# Side-chain replacements in a nanobody against PRTRC system protein C

The target is PRTRC system protein C from Bacteroidota, possibly a single domain of it.

Target sequence: MLLAKQLVREFILDDNGQKITLSDPESNWSVQAVLNFYSNTYPILTTAKVSEPVIIDGTILYRFESAIGTKG

Starting nanobody (both chains are numbered sequentially): QVQLVESGGGLVQAGGSLRLSCAASGRIDSNYLFGWFRQAPGKERDIVAAITWSSGSTYYADSVKGRFTISRDNAKNTVYLQMNSLKPEDTAVYYCNAEDVNSGEDGPDESWGQGTQVTVSS

Backbone model:
């Protein structure tokens, strides 16, 4: 993904209203690969989805949202 | 997957303006990022600007800030790049890119157009 190589990425886990900021472990990984990587540390991410990204100050913010109540 | 067609390129004198269009066909939802990239001969393809489809948040490379404006028209499935105060160093093939951040685990999650040439004469 060429955007990921030229822009800074940050990943946000929303856990019960608390925001956890996760660093980009490898710029060459897809967003799905990053999610899978962090699911080893944060089990809530095992069923999570990536929600709408936002660009702020040259950073792409990706949000990982729990799939609880989002089946479809 | 979306299909992208760029248009609006051409030859223009320095100081002039062009408006590029990127028409998308296929299904576009809130999880898309669009970008304009450019590639001059012998150089790598570099980002120019990006926009999120739903929220409309934007990014601009430093070399184009204040001169270029990215926008989108959700009803027409089209992304635009308004290029003002053009300089010879803006000469390149301009490519539209679309990335679906939720497209899945198994295939490429981005699409590219074939590009449109922009030439700025001094």
């Amino acid at each position: 993904m060429l955007l990921a190589k030229q822009l800074v990425r940050e990943f946000i886990l929303d856990d019960n209203g608390q925001k956890i900021t996760l660093s980009d472990p490898e710029s060459n990984w897809s967003v799905q690969a990053v999610l899978n990587f962090y699911s080893n540390t944060y089990p809530i991410l095992t069923t999570a989805k990536v929600s709408e990204p936002v660009i702020i100050d040259g950073t792409i913010l990706y949000r990982f949202e729990s799939a609880i109540g989002t089946k479809g | 997957q979306v299909q992208l067609v760029e248009s609006g390129g051409g030859l223009v004198q320095a100081g002039g303006s062009l408006r590029l269009s990127c028409a998308a066909s296929g299904r576009i939802d809130s999880n898309y990022l669009f970008g304009w990239f450019r590639q001059a001969p012998g150089k790598e393809r570099d980002i120019v600007a990006a926009i999120t489809w739903s929220s409309g948040s934007t990014y601009y490379a430093d070399s184009v800030k204040g001169r270029f404006t990215i926008s989108r028209d959700n009803a027409k499935n089209t992304v635009y790049l308004q290029m003002n105060s053009l300089k010879p160093e803006d000469t390149a093939v301009y490519y539209c890119n679309a990335e679906d951040v939720n497209s899945g685990e198994d295939g490429p999650d981005e699409s590219w157009g074939q590009g449109t040439q922009v030439t700025v004469s001094s």

Every structure and binding effect described here is a computer prediction, not a measurement.

## 1. Binder position 59

With aspartate in place of Tyr59 in CDR2, the variant ranks lower than the starting design, which remains the template. The tyrosine lies across target Leu7, Ile55 and Gly58. Aspartate still meets Ile55 and hydrogen-bonds to the Gly58 backbone, but loses Leu7. A short, charged side chain is probably a poor substitute for a ring on this nonpolar patch.

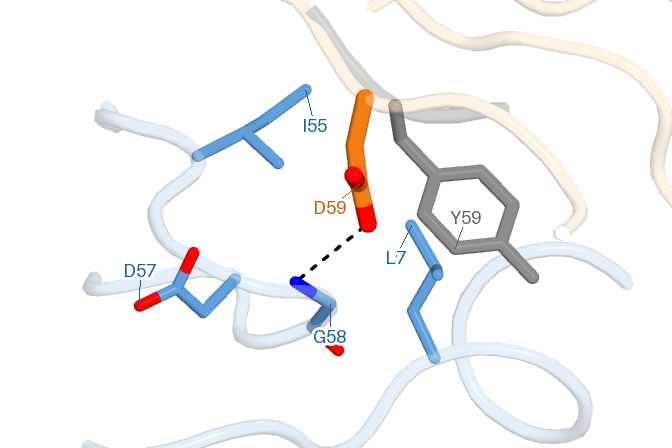
Aspartate in place of Tyr59, with the old side chain in gray, the new one in orange and target Leu7, Ile55, Asp57 and Gly58 in blue. Only one of the repeated predictions is pictured each time, with dashes for its possible hydrogen bonds; the text goes by what most predictions agree on, which may be fewer bonds.

## 2. Binder position 52

Aspartate in place of Thr52 in CDR2 makes the nanobody far less likely to bind, by the model, and is discarded. The threonine rests against Val54 and Ile55 on a target strand. The variant yields no reliable binding geometry, so its contacts cannot be compared. One plausible cause is the cost of removing water from a carboxylate beside hydrophobic side chains.

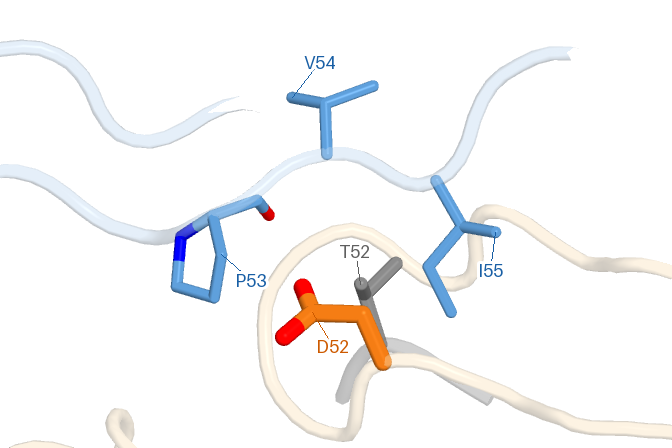
Aspartate in place of Thr52, with target Pro53, Val54 and Ile55.

## 3. Binder position 57

Tryptophan in place of Ser57 in CDR2 leaves the ranking essentially unchanged, and the template stands. The serine touches target Ile55 and hydrogen-bonds to its backbone. Tryptophan gives up that bond but covers both Val54 and Ile55, while binder residues 52 to 54 gain contacts with target Glu52. These gains may simply offset the lost bond.

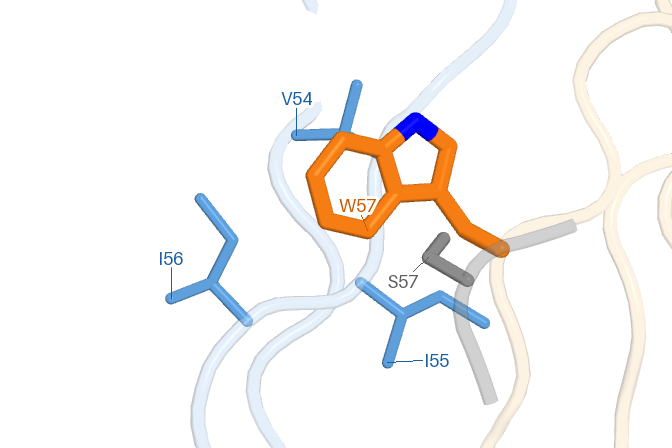
Tryptophan in place of Ser57, with target Val54, Ile55 and Ile56.

## 4. Binder position 107

The variant with lysine in place of Gly107 in CDR3 ranks higher and becomes the template. The glycine has no persistent target contact, and the lysine only grazes target Asn28 and Ser30. Elsewhere, binder Asn31 moves its hydrogen bond from the backbone of target Glu52 to that of Ser51, and binder Ser54 gains a bond to Glu52. The lysine's own contacts hardly explain the gain. It may act indirectly, by reshaping an acidic loop or tempering its charge.

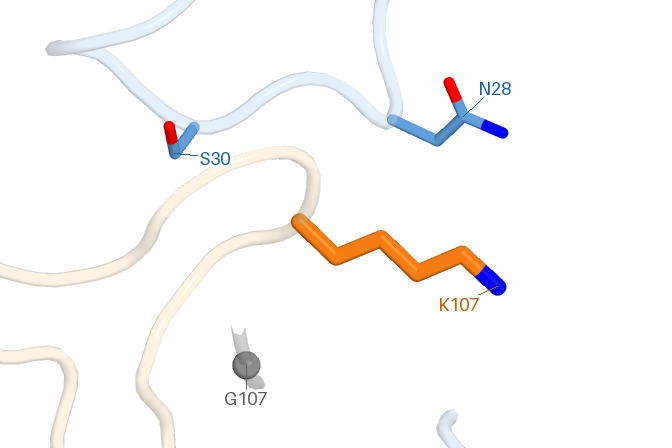
Lysine in place of Gly107, with target Asn28 and Ser30 and the old binder superposed on the new pose.

## 5. Binder position 102

Leucine in place of Asn102 in CDR3 lowers the ranking and is not kept. In the template, the asparagine is only loosely in contact with target Gln32 and Val50, whereas leucine settles against target Val31 and Val50. However, binder Asn31 loses its hold on target Ser51 and Glu52, and binder Ser30 and Ser54 make new contacts with Glu52. The local hydrophobic fit may therefore come at the price of a less favorable arrangement nearby.

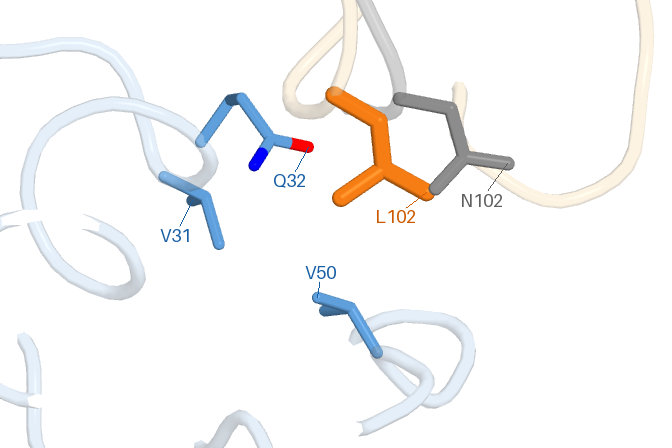
Leucine in place of Asn102, with target Val31, Gln32 and Val50.

## 6. Binder positions 101 and 108

This variant carries proline in place of Val101 and leucine in place of Pro108, both in CDR3. By the model it is more likely to bind, and it becomes the template.

Pro101 keeps the valine's contacts with target Val31 and Tyr62 and adds a main-chain hydrogen bond with Val31. At position 108, contact shifts from target Trp29 and Ser30 to Asn28 and Trp29, with a new main-chain bond to Asn28. Binder Ser30 also engages target Glu52, as binder Asn31 and Ser54 loosen their hold on that loop. Proline restricts a backbone, while leucine restores the amide hydrogen that proline lacks, so the pair may help CDR3 align with the target's main chain. Neither replacement can be credited alone.

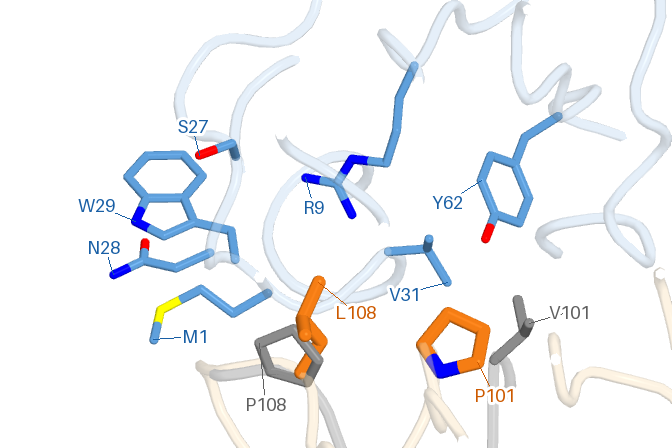
Proline in place of Val101 and leucine in place of Pro108, with target residues including Asn28, Trp29, Val31 and Tyr62.

## 7. Binder positions 32 and 101

Phenylalanine in place of Tyr32 in CDR1, together with valine in place of Pro101, ranks much lower, so the template is retained. Tyr32 has no lasting target contact, and phenylalanine merely brushes target Pro53. Val101 keeps the main-chain bond to target Val31 and the contact with Tyr62, but leans on Pro53 instead of Val31. Binder Ser30 loses its bond to target Glu52. These modest shifts do not readily explain so large a fall. Loop shape may depend on the proline, the tyrosine hydroxyl or both.

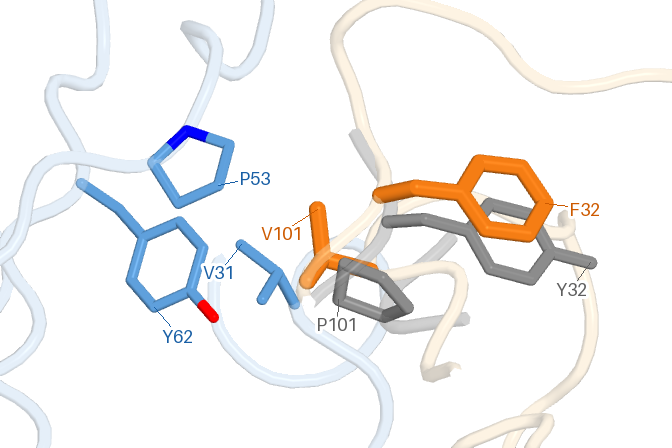
Phenylalanine in place of Tyr32 and valine in place of Pro101, with target Val31, Pro53 and Tyr62.

## 8. Binder positions 31 and 59

With threonine in place of Asn31 in CDR1 and asparagine in place of Tyr59, the nanobody is less likely to bind, by the model, and both are dropped. Asn31 skims target Ser51, Glu52 and Pro53, and threonine skims only Pro53. Asn59 makes faint contact with target Leu7, Ile55 and Gly58, which the tyrosine covers firmly. The two effects are not separated, but the result agrees with variant 1 in suggesting that position 59 needs nonpolar bulk.

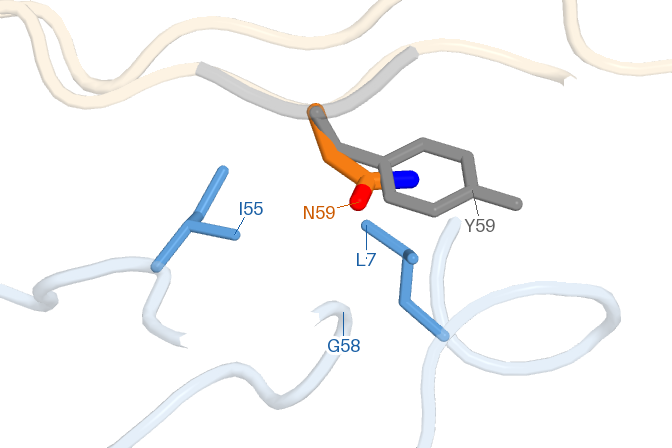
Asparagine in place of Tyr59, with target Leu7, Ile55 and Gly58.

## 9. Binder positions 50 and 57

Two CDR2 replacements, tyrosine in place of Ala50 and threonine in place of Ser57, lower the ranking sharply and are set aside. The alanine only just reaches target Leu3, Leu7 and Ile55, while tyrosine presses against Leu7, Ile55 and Ile60. Thr57 reproduces the serine's contact and backbone bond with target Ile55. Crowding by the large ring is thus a reasonable suspicion, although the tyrosine is not tested alone.

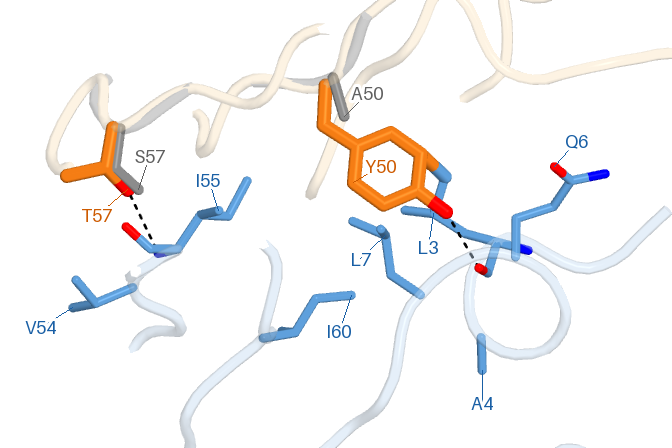
Tyrosine in place of Ala50 and threonine in place of Ser57, with target residues including Leu3, Leu7, Ile55 and Ile60.

## 10. Binder positions 52 and 108

Serine in place of Thr52, combined with proline in place of Leu108, ranks far below the template, which stays. Serine hydrogen-bonds to the backbone of target Pro53 but, lacking threonine's methyl group, gives up the close fit against Pro53, Val54 and Ile55. Pro108 lies against target Leu2, Trp29 and Ser30 and loses the main-chain bond with Asn28, consistent with its missing amide hydrogen. Either loss could contribute to the drop.

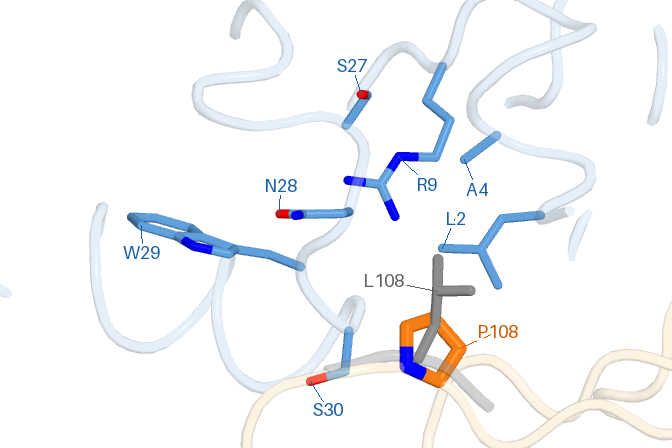
Proline in place of Leu108, with target residues including Leu2, Asn28, Trp29 and Ser30.

## 11. Binder position 31

Leucine in place of Asn31 ranks about level with the template and is not adopted. The asparagine's light contacts with target Ser51, Glu52 and Pro53 give way to firmer contact with Glu52 alone. Binder Asn102 also gains a hydrogen bond to the backbone of target Gln32. Nonpolar contact with a single residue of this loop appears to add little.

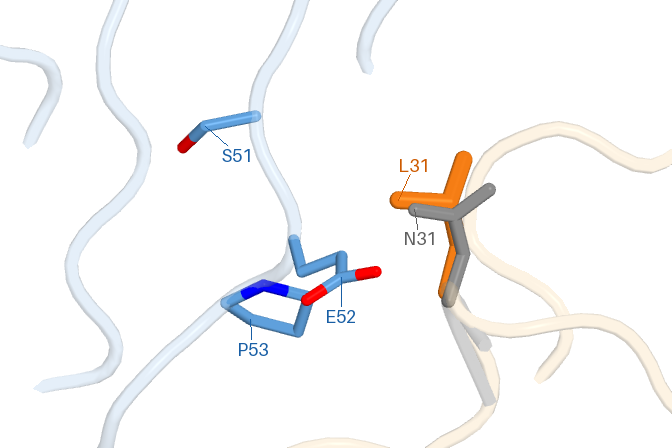
Leucine in place of Asn31, with target Ser51, Glu52 and Pro53.

## 12. Binder position 106

By the model, tyrosine in place of Asp106 in CDR3 leaves the nanobody about as likely to bind, and the template is unchanged. Both residues form the same main-chain hydrogen bond with target Ser30. Because that bond does not involve the side chain, the position can apparently accept very different chemistry.

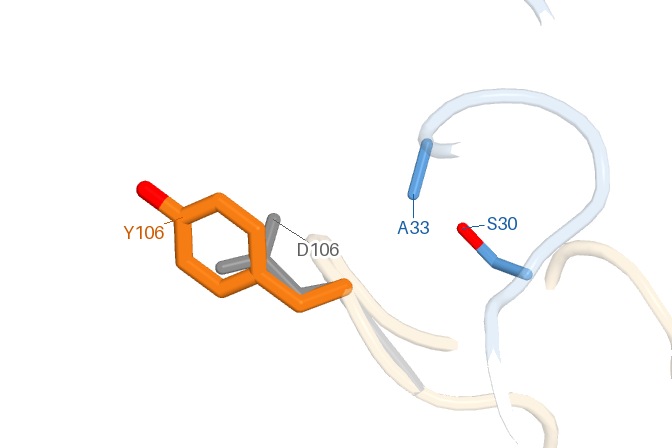
Tyrosine in place of Asp106, with target Ser30 and Ala33.

## 13. Binder position 31

Tyrosine in place of Asn31 raises the ranking, and this variant becomes the template. Where the asparagine makes only glancing contact, the tyrosine lies along target Ser51, Glu52 and Pro53 and hydrogen-bonds to the backbone of target Val50. The gain comes despite lost side-chain contacts between binder Pro101 and target Val31, and between binder Glu110 and target Leu2. A broad ring with a polar tip probably suits this loop because it both covers the surface and reaches the backbone, which the leucine of variant 11 does not.

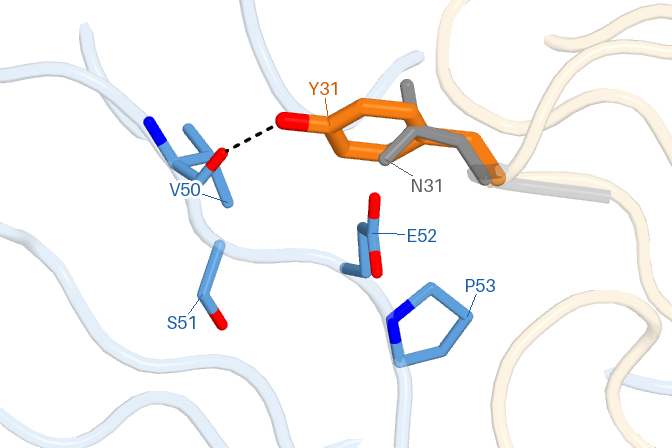
Tyrosine in place of Asn31, with target Val50, Ser51, Glu52 and Pro53.

## 14. Binder position 105

The ranking hardly moves with aspartate in place of Glu105 in CDR3, and the glutamate is kept. Each bonds to target Ser30 through its own backbone, so side-chain length seems unimportant. Contacts near the target's N-terminus reshuffle without net benefit: binder Glu110 trades Met1 for Leu2, binder Phe37 loses Leu2, and binder Glu99 gains a bond to the Leu3 backbone.

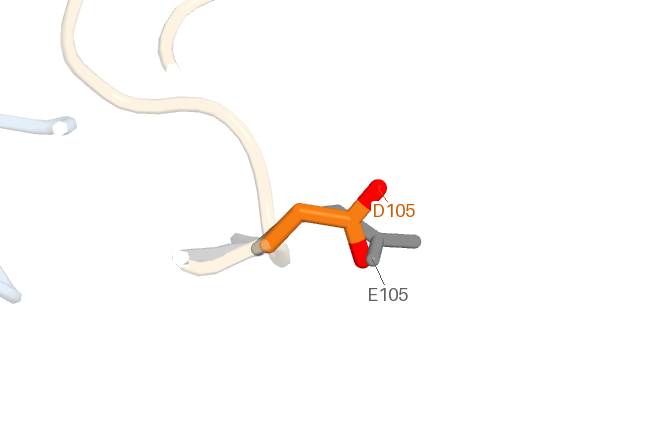
Aspartate in place of Glu105, with no target residue near enough to be drawn.

## 15. Binder position 50

With valine in place of Ala50, the variant ranks much the same as the template and is not carried forward. Valine fits more snugly against target Leu7 and Ile55, and binder Lys107 gains contact with target Trp29. In exchange, binder Thr52, Glu99 and Trp112 lose their links to target Val54, Ala4 and Leu2, respectively. The site seems to have room for a small branched side chain, but filling it brings no net gain.

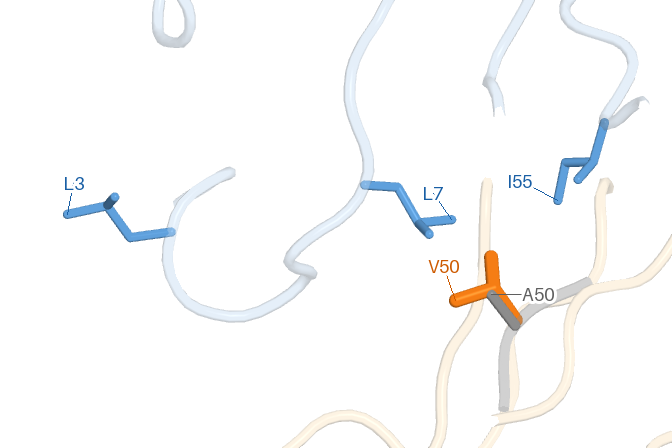
Valine in place of Ala50, with target Leu3, Leu7 and Ile55.

## 16. Binder position 104

Proline in place of Gly104 in CDR3 makes binding much less likely, by the model, and is rejected. The glycine has no stable target contact, and proline only grazes target Gln32. Binder Glu99 gains a bond to target Tyr62, and binder Pro101 gains contacts with target Val31 and Gln32. Binder Tyr31, however, loses its bond to target Val50 and its contacts with Ser51 and Glu52. Glycine permits backbone angles that proline cannot adopt, so a reshaped CDR3 may dislodge the tyrosine in neighboring CDR1.

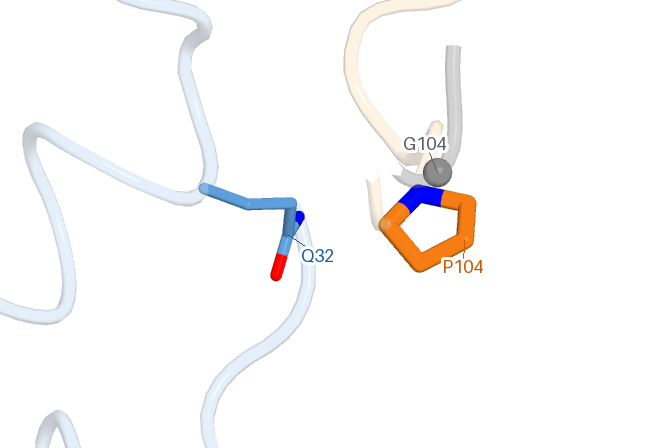
Proline in place of Gly104, with target Gln32.

## 17. Binder positions 33 and 99

Isoleucine in place of Leu33 in CDR1 and glutamine in place of Glu99 in CDR3 together leave the ranking about where it was, so neither enters the template. Isoleucine preserves the contacts with target Pro53 and Ile60 and adds Leu3. Glutamine still touches target Leu3 but loses the glutamate's bond to the Ala4 backbone. The changes may each be minor, or they may cancel.

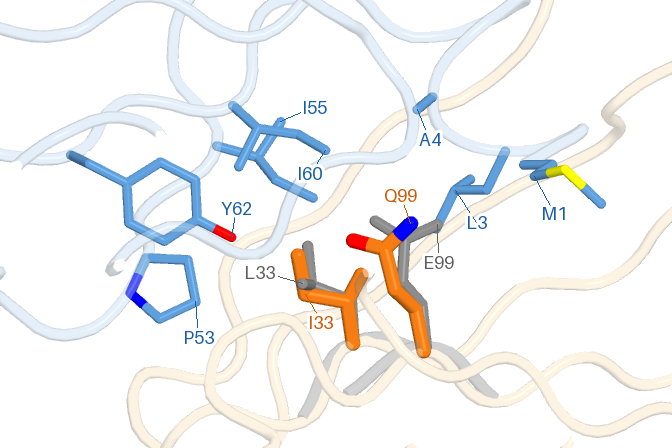
Isoleucine in place of Leu33 and glutamine in place of Glu99, with target residues including Leu3, Ala4, Pro53 and Ile60.

## The final design and what the target favors

The best design is variant 13, which carries Tyr31, Pro101, Lys107 and Leu108. It ranks far higher than the starting nanobody, and its interface is predicted with confidence.

Final sequence: QVQLVESGGGLVQAGGSLRLSCAASGRIDSYYLFGWFRQAPGKERDIVAAITWSSGSTYYADSVKGRFTISRDNAKNTVYLQMNSLKPEDTAVYYCNAEDPNSGEDKLDESWGQGTQVTVSS

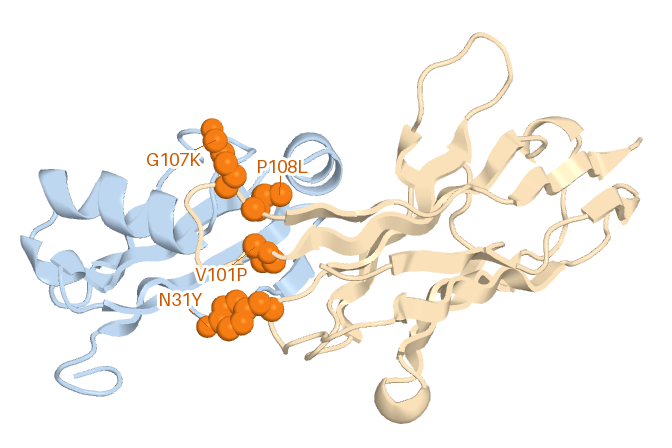
The final complex, with the target in pale blue, the binder in pale orange and the side chains that differ from the start as orange spheres.

The predictions favor nonpolar cover for the target's N-terminal helix and its Pro53 to Ile60 surface. Framework residues Phe37, Ile47 and Trp112 of the binder meet the helix, while binder Leu33, Thr52 and Tyr59 cover the adjoining surface. Position 52 does best with threonine, position 59 with its aromatic ring, and position 50 with a small side chain.

At the target's Val50 to Pro53 stretch, the predictions favor tyrosine at binder position 31, with binder Ser30 and Ser54 hydrogen-bonding to target Glu52. Along target Asn28 to Val31, they favor a CDR3 shaped for backbone hydrogen bonds, with Pro101 and Leu108 as a pair, glycine at 104 and lysine at 107. Binder positions 105 and 106 bond through their main chains and tolerate the replacements tried, as position 57 tolerates tryptophan.

The predictions argue against aspartate at binder position 52, short polar residues at 59, leucine at 102 and proline at 104. Less certainly, since these changes come only in pairs, they also disfavor a bulky ring at 50, removal of the Tyr32 hydroxyl and reversal of either 101 or 108. Added contact at one position is not enough on its own, and appears to help only when the rest of the interface remains well seated.